# Minibinder side chains at an Azorhizobium response regulatory domain

The target is a response regulatory domain-containing protein from Azorhizobium.

Target sequence: MASAAYRPDLSDASPTVLVAEDDAFLRLMIADALRDAGITVIEAATADEAFTALAAGLVVHAVFTDVRMPGSMDGVELRRRLGAHWPDLPVVVTSGDLDPTVAAQLPDFVAKPYDLETVVVLILDRLRG

Starting minibinder: NRRIERAYRRFQAYFDRKFPERLRRWRRRNPGASDEEFRRYYERVKRFYEQLRRRFLRYLLRRARR

Predicted complex (target, then binder):
């Protein structure tokens, strides 16, 4: 497979990533970066919104979530619930202020500040998984 | 044009709010950090927002050419 993202028969379906981030500028820029890489992006401003969409039948291939967002659950709780319902769904968690001992327990954690391209590469790697 | 200029000013206002906030939060969580540790963090945060600004401008220019 060349380093360019060649997918010979994916013409009707690109991978879908759910992005849960309450910072509207950051959410737009992350989504734009992922879309440039050929990913379909569904945006959510809260973990509650993200979970509701998935519970209603939205199919995604990975989730990228911030921890601190308004609503009834944070991104760590979102990850826990997604793992219980969809154990094979990759969930990448990002935070600028998560307790390091909690962060160490997450299989896929990205500390803020991050490089957008590094996040895109990580997401693409998880989508191959 | 005026729409792009207004959007750029909105990003600047966003940056002016978020950049100091992120630095203050880090300082609170890292009270024992050295000046060099803080400087490295400062540069990482600065690069992060510069990256956002560049992508946002590119995004706006793509929209303007539609």
């Amino acid at each position: 497979m060349a380093s360019a993202a060649y997918r010979p028969d994916l013409s009707d379906a690109s991978p879908t990533v759910l992005v849960a981030e309450d910072d509207a500028f950051l959410r737009l820029m992350i989504a734009d970066a992922l879309r440039d890489a050929g990913i379909t992006v569904i945006e959510a401003a809260t973990a509650d919104e993200a979970f509701t969409a998935l519970a209603a039948g939205l199919v995604v291939h990975a989730v990228f979530t911030d921890v601190r967002m308004p609503g009834s659950m944070d991104g760590v709780e979102l990850r826990r619930r997604l793992g219980a319902h969809w154990p094979d769904l990759p969930v990448v968690v990002t935070s600028g202020d998560l307790d390091p001992t909690v962060a160490a327990q997450l299989p896929d954690f990205v500390a803020k500040p991050y490089d957008l391209e590094t996040v895109v590469v990580l997401i693409l790697d998880r989508l191959r998984g | 044009n005026r729409r792009i200029e207004r959007a750029y000013r909105r990003f600047q206002a966003y940056f002016d709010r978020k950049f100091p906030e992120r630095l203050r939060r880090w300082r609170r969580r890292n009270p024992g950090a050295s000046d060099e540790e803080f400087r490295r963090y400062y540069e990482r945060v600065k690069r992060f927002y510069e990256q956002l600004r560049r992508r946002f401008l590119r995004y706006l220019l793509r929209r303007a050419r539609r």

Every structure and binding effect described here is inferred by computation, and none has been measured.

## Binder positions 15 and 48

The first mutant, F15M, is predicted to bind about as well as the starting design, which stays as the reference. Position 15 lies in binder helix 1, and neither phenylalanine nor methionine keeps up any contact with the target from there.

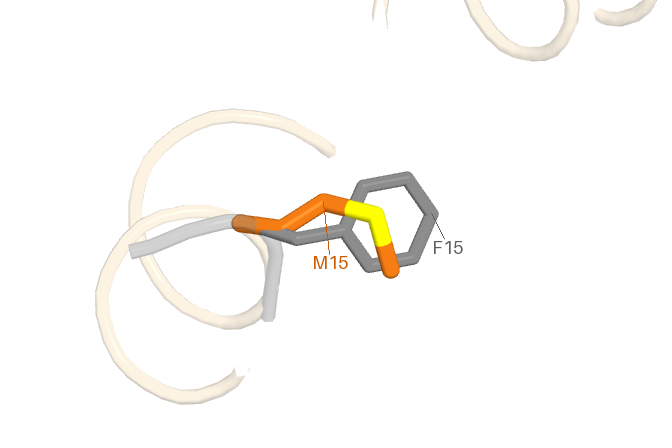
F15M, with no target residue near enough to draw; in the close-ups the old side chain is gray, the new one orange and target residues blue. Throughout, dashed lines are the polar contacts of just the one model drawn; the text goes by what most predictions agree on, which may be fewer bonds.

F48L underperforms in silico by a wide margin. In the reference, this helix 2 phenylalanine rests against target L26, P113 and Y114, while the leucine mutant cannot be placed on the target with confidence. A flat aromatic ring suits proline and tyrosine neighbours, and leucine, although hydrophobic, probably cannot cover the same surface.

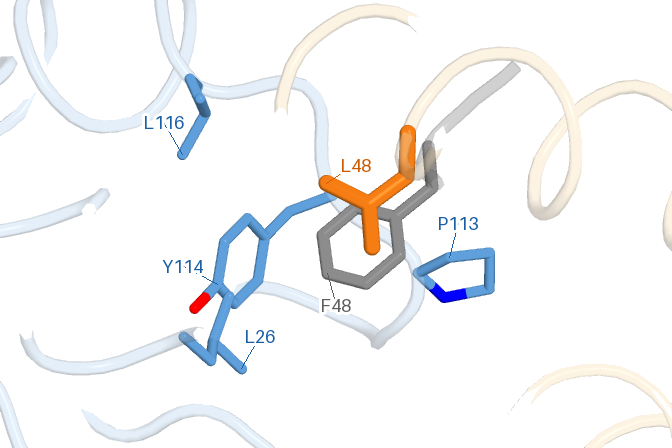
F48L beside target L26, P113, Y114 and L116.

## The charged side chains of the interface

With R25S, the modelled interface is about as good as before. Binder R25, in helix 1, forms a salt bridge with target D97 but also sits near the positive target R68. Serine gives up both interactions, and binder R55 picks up a salt bridge to target E117. The gains and losses may simply cancel, and the swap is not kept.

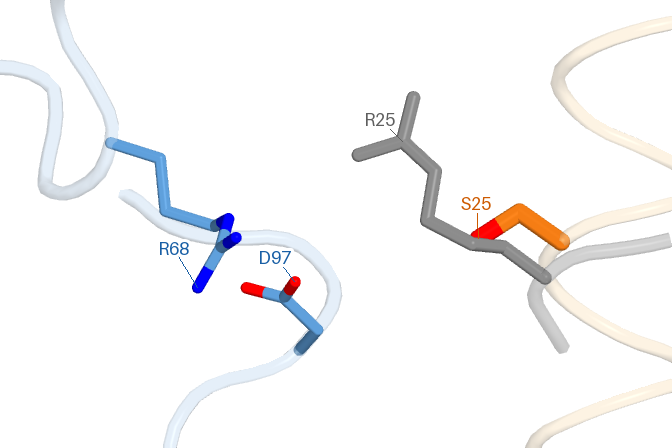
R25S with target R68 and D97.

R29Q+R44K comes out level with the reference by the score. Binder R29, in helix 1, lies against target D97 and hydrogen-bonds to its backbone, whereas glutamine only grazes G96 and D97. Binder R25 now leans on D97, perhaps making up the difference. Arginine and lysine at position 44 in helix 2 both just brush target P113. Neither swap is carried forward.

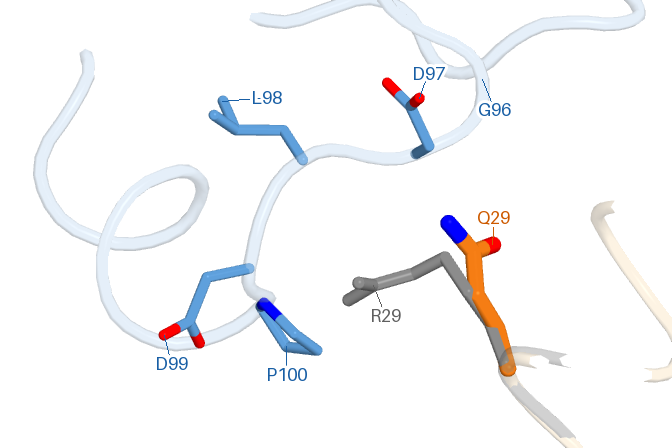
R29Q next to the target stretch G96, D97, L98, D99 and P100.

R10Q also leaves predicted binding essentially unchanged and is set aside. This helix 1 position only skims target F25 with either side chain, so its charge appears to contribute little.

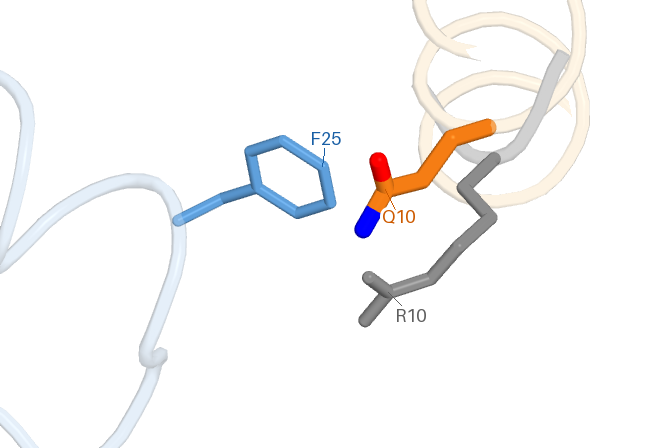
R10Q near target F25.

K18L+R44L is predicted to bind far worse than the reference. Binder K18, in helix 1, forms a salt bridge with target D23, and leucine offers that carboxylate no polar partner. Position 44 remains marginal to target P113. The lost salt bridge is the likelier cause, although neither swap is tested alone.

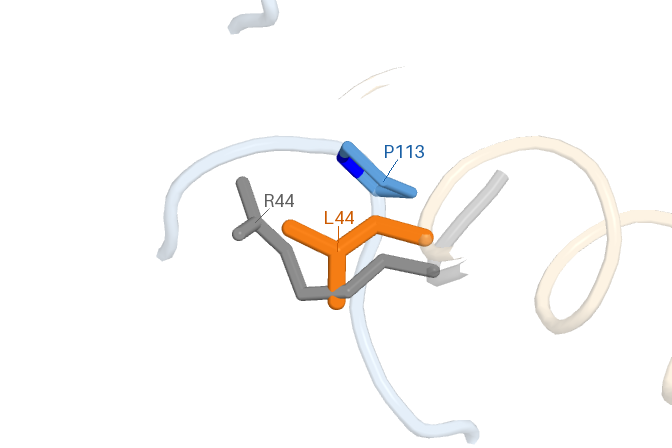
R44L and target P113.

## Around target P113 and M29

R22M+V45A outperforms the reference in silico and takes its place. Binder R22, in helix 1, presses against target K112, putting positive charge next to positive charge. Methionine removes that pairing and makes light contact with target P113. In helix 2, alanine at 45 retains only a trace of valine's contact with the same proline. Relief of repulsion is a plausible explanation, but the gain belongs to the pair, and both swaps carry forward.

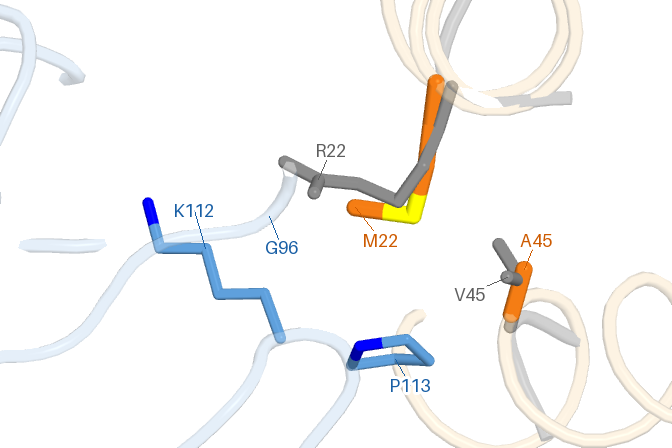
R22M+V45A with target G96, K112 and P113.

Adding L52V improves the modelled interface again, making this mutant the new reference. Leucine at this helix 2 position contacts target L26, M29 and L116, while the shorter valine meets F25 and M29. Binder F48 now reaches target M29 too, and binder R58 gains salt bridges to target D32 and D36, although binder Q51 loses contacts with target Y114 and D115. The smaller side chain may let helix 2 settle more favorably against the target helix.

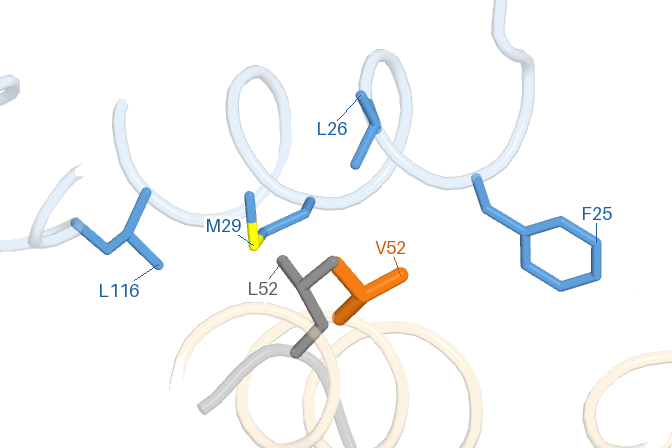
L52V among target F25, L26, M29 and L116.

F15M, tried on this updated reference, is inferior by the score and is dropped. Again neither side chain has a lasting target contact, so the contacts do not explain the result. Since the same swap is neutral in the starting design, its effect may depend on the rest of the binder.

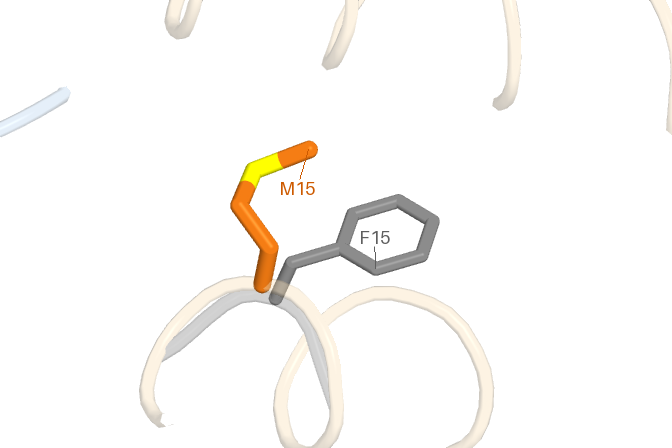
F15M, with no target residue close enough to be shown.

With F48L+V52I, the modelled interface deteriorates sharply. Leucine at 48 contacts target P113 and L116 but loses the ring's hold on L26, M29 and Y114. Isoleucine at 52 keeps target M29 and trades F25 for L26, and the salt bridge from binder R58 to target D32 disappears. The earlier result for F48L alone makes the missing ring the main suspect, leaving the effect of isoleucine unresolved.

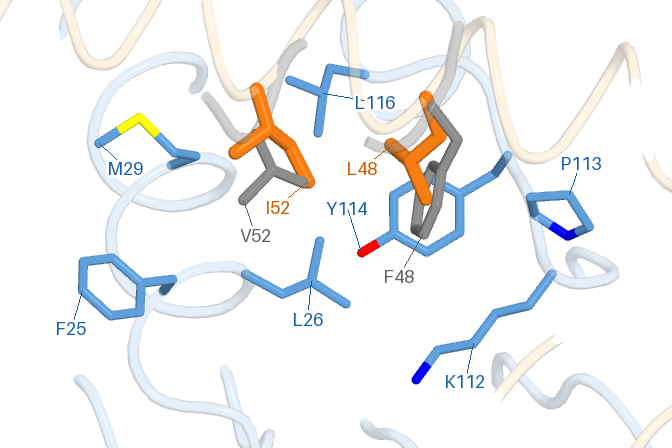
F48L+V52I with target F25, L26, M29, K112, P113, Y114 and L116.

## The patch at target D23 and F25

Y14H+F15M falls far below the reference in silico. Binder Y14, in helix 1, hydrogen-bonds to target D23 and lies against D23 and F25. Histidine preserves those contacts, and methionine at 15 just reaches F25. The losses are elsewhere, including the salt bridge from binder K18 to target D23 and the contact of binder F48 with target M29. This mutant cannot show which swap is responsible.

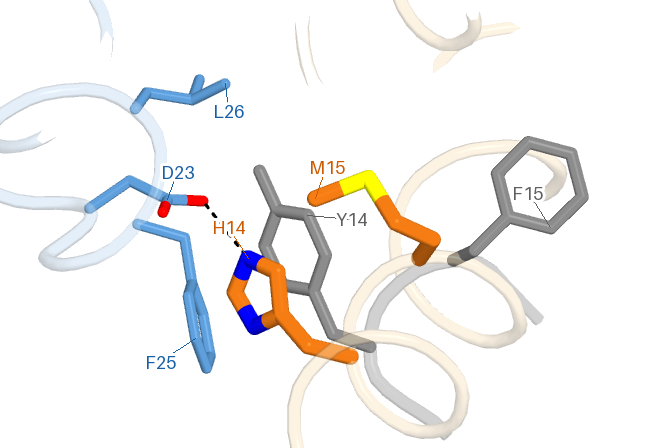
Y14H+F15M facing target D23, F25 and L26.

Y14H+R25S is likewise predicted to bind much worse. Histidine again keeps tyrosine's partners, while serine at 25 gives up the salt bridge to target D97. Binder K18 once more loses its bridge to target D23, and binder V52 comes away from target F25. Because R25S is neutral in the starting design, suspicion falls on the histidine.

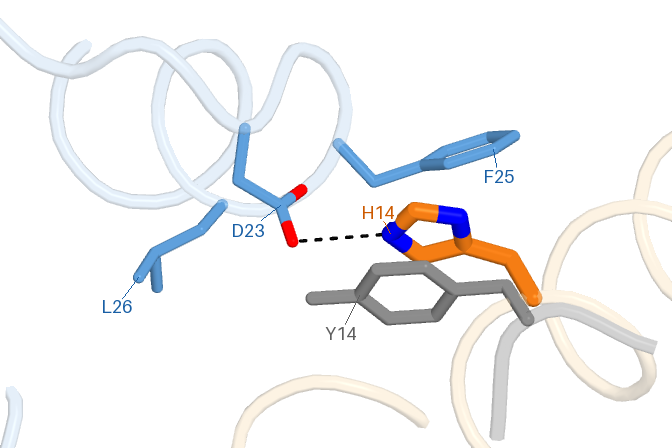
Y14H beside target D23, F25 and L26.

Y14H alone is strongly inferior by the score, so this swap is enough to cause a large drop. The hydrogen bond to target D23 survives, but the neighbouring bridge from binder K18 is missing, as in every Y14H mutant. Binder R25 and R29 also end up near the like charge of target R68. A reasonable inference is that the longer tyrosine holds helix 1 where K18 can reach D23, and that the smaller histidine does not. None of the histidine mutants is kept.

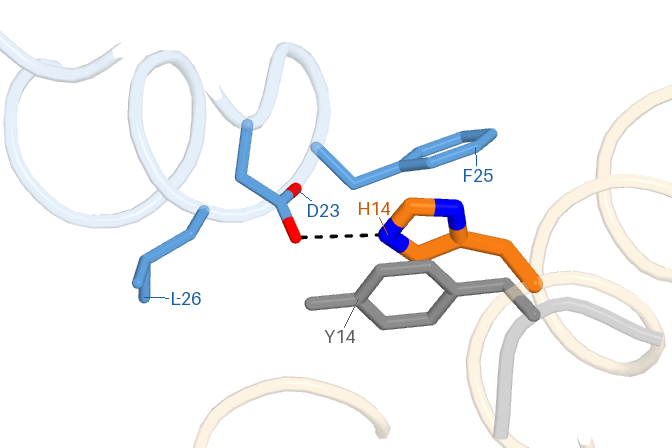
Y14H on its own, with target D23, F25 and L26.

R10V makes no appreciable difference to the modelled interface, and the reference stands. Valine, like arginine and glutamine, has only glancing contact with target F25. Charged, polar and hydrophobic side chains all seem acceptable at this edge.

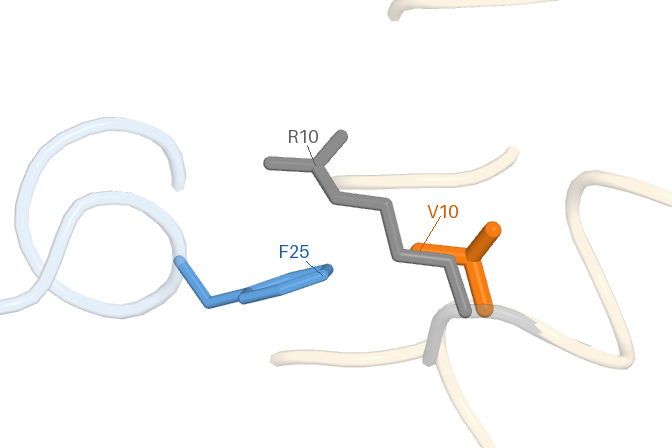
R10V near target F25.

## Helix 1 at position 20 and helix 2 at position 48

For P20R, predicted binding is far worse than for the reference. Neither residue has a persistent target contact, and the shifts elsewhere, such as binder F48 leaving target M29, do not clearly account for so large a drop. Proline restricts the backbone and often bends a helix, so it may give helix 1 a shape that fits this target.

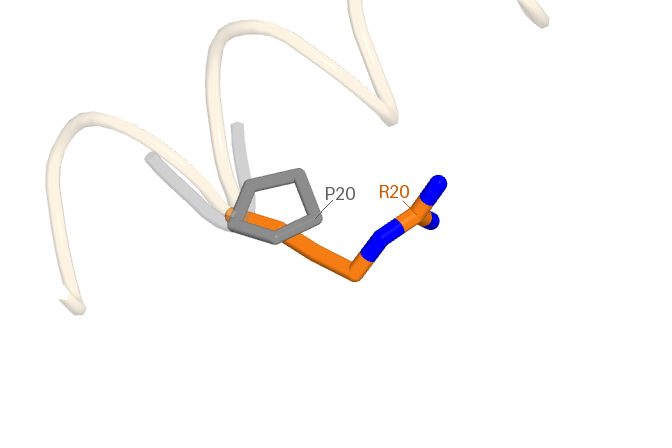
P20R, with no target residue within drawing range.

F48Y performs on a par with the reference in silico and is not adopted. Tyrosine keeps the contacts with target L26, P113 and Y114, and exchanges M29 for K112. Set against the leucine mutants, this suggests that the aromatic ring is what matters and that an added hydroxyl is tolerated.

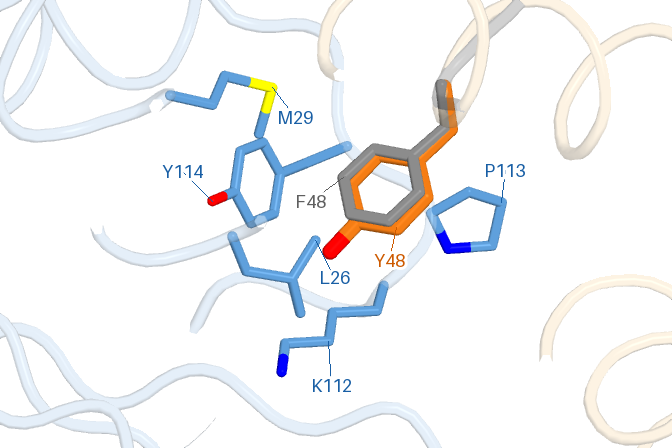
F48Y with target L26, M29, K112, P113 and Y114.

## The whole interface

The best design overall carries R22M+V45A+L52V. It is predicted to bind better than the starting design, and its interface is modelled with confidence.

Final sequence: NRRIERAYRRFQAYFDRKFPEMLRRWRRRNPGASDEEFRRYYERAKRFYEQVRRRFLRYLLRRARR

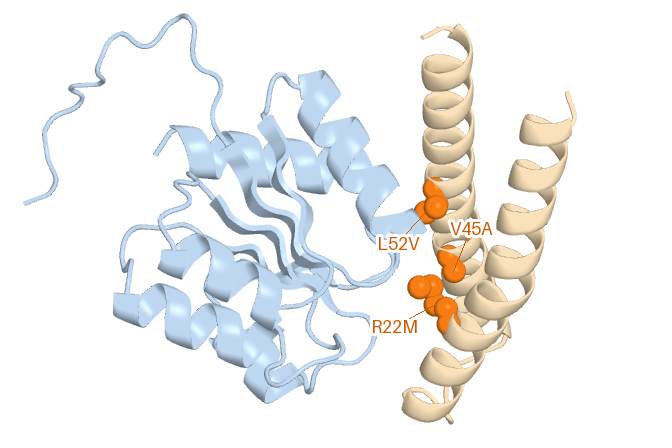
The final complex, with the target pale blue, the binder pale orange and the side chains that differ from the start as orange spheres.

The predictions favor a hydrophobic centre on binder helix 2. Position 48 wants an aromatic ring, phenylalanine or tyrosine, against target L26, P113 and Y114, and position 52 does better with valine than with leucine. On helix 1, they favor Y14 and K18 together at target D23, with P20 retained. A neutral M22 near target K112 and P113 is favored in combination with the small A45.

Other binder contacts are present in the model but not tested by a swap. F11 and F56 cover target F25, Y41 meets target P113, Y59 meets target L28, and Q51 hydrogen-bonds to the backbone of target L116. Binder R55, R58 and R62 supply positive charge to the acidic patch formed by target D32 and D36. Position 10 looks freely variable, and positions 25, 29 and 44 tolerate some change in the starting design.

The predictions argue against leucine at 48, histidine at 14, arginine at 20 and, in the improved design, methionine at 15. More tentatively, they also disfavor leaving target D23 without its lysine partner or placing a positive charge against target K112.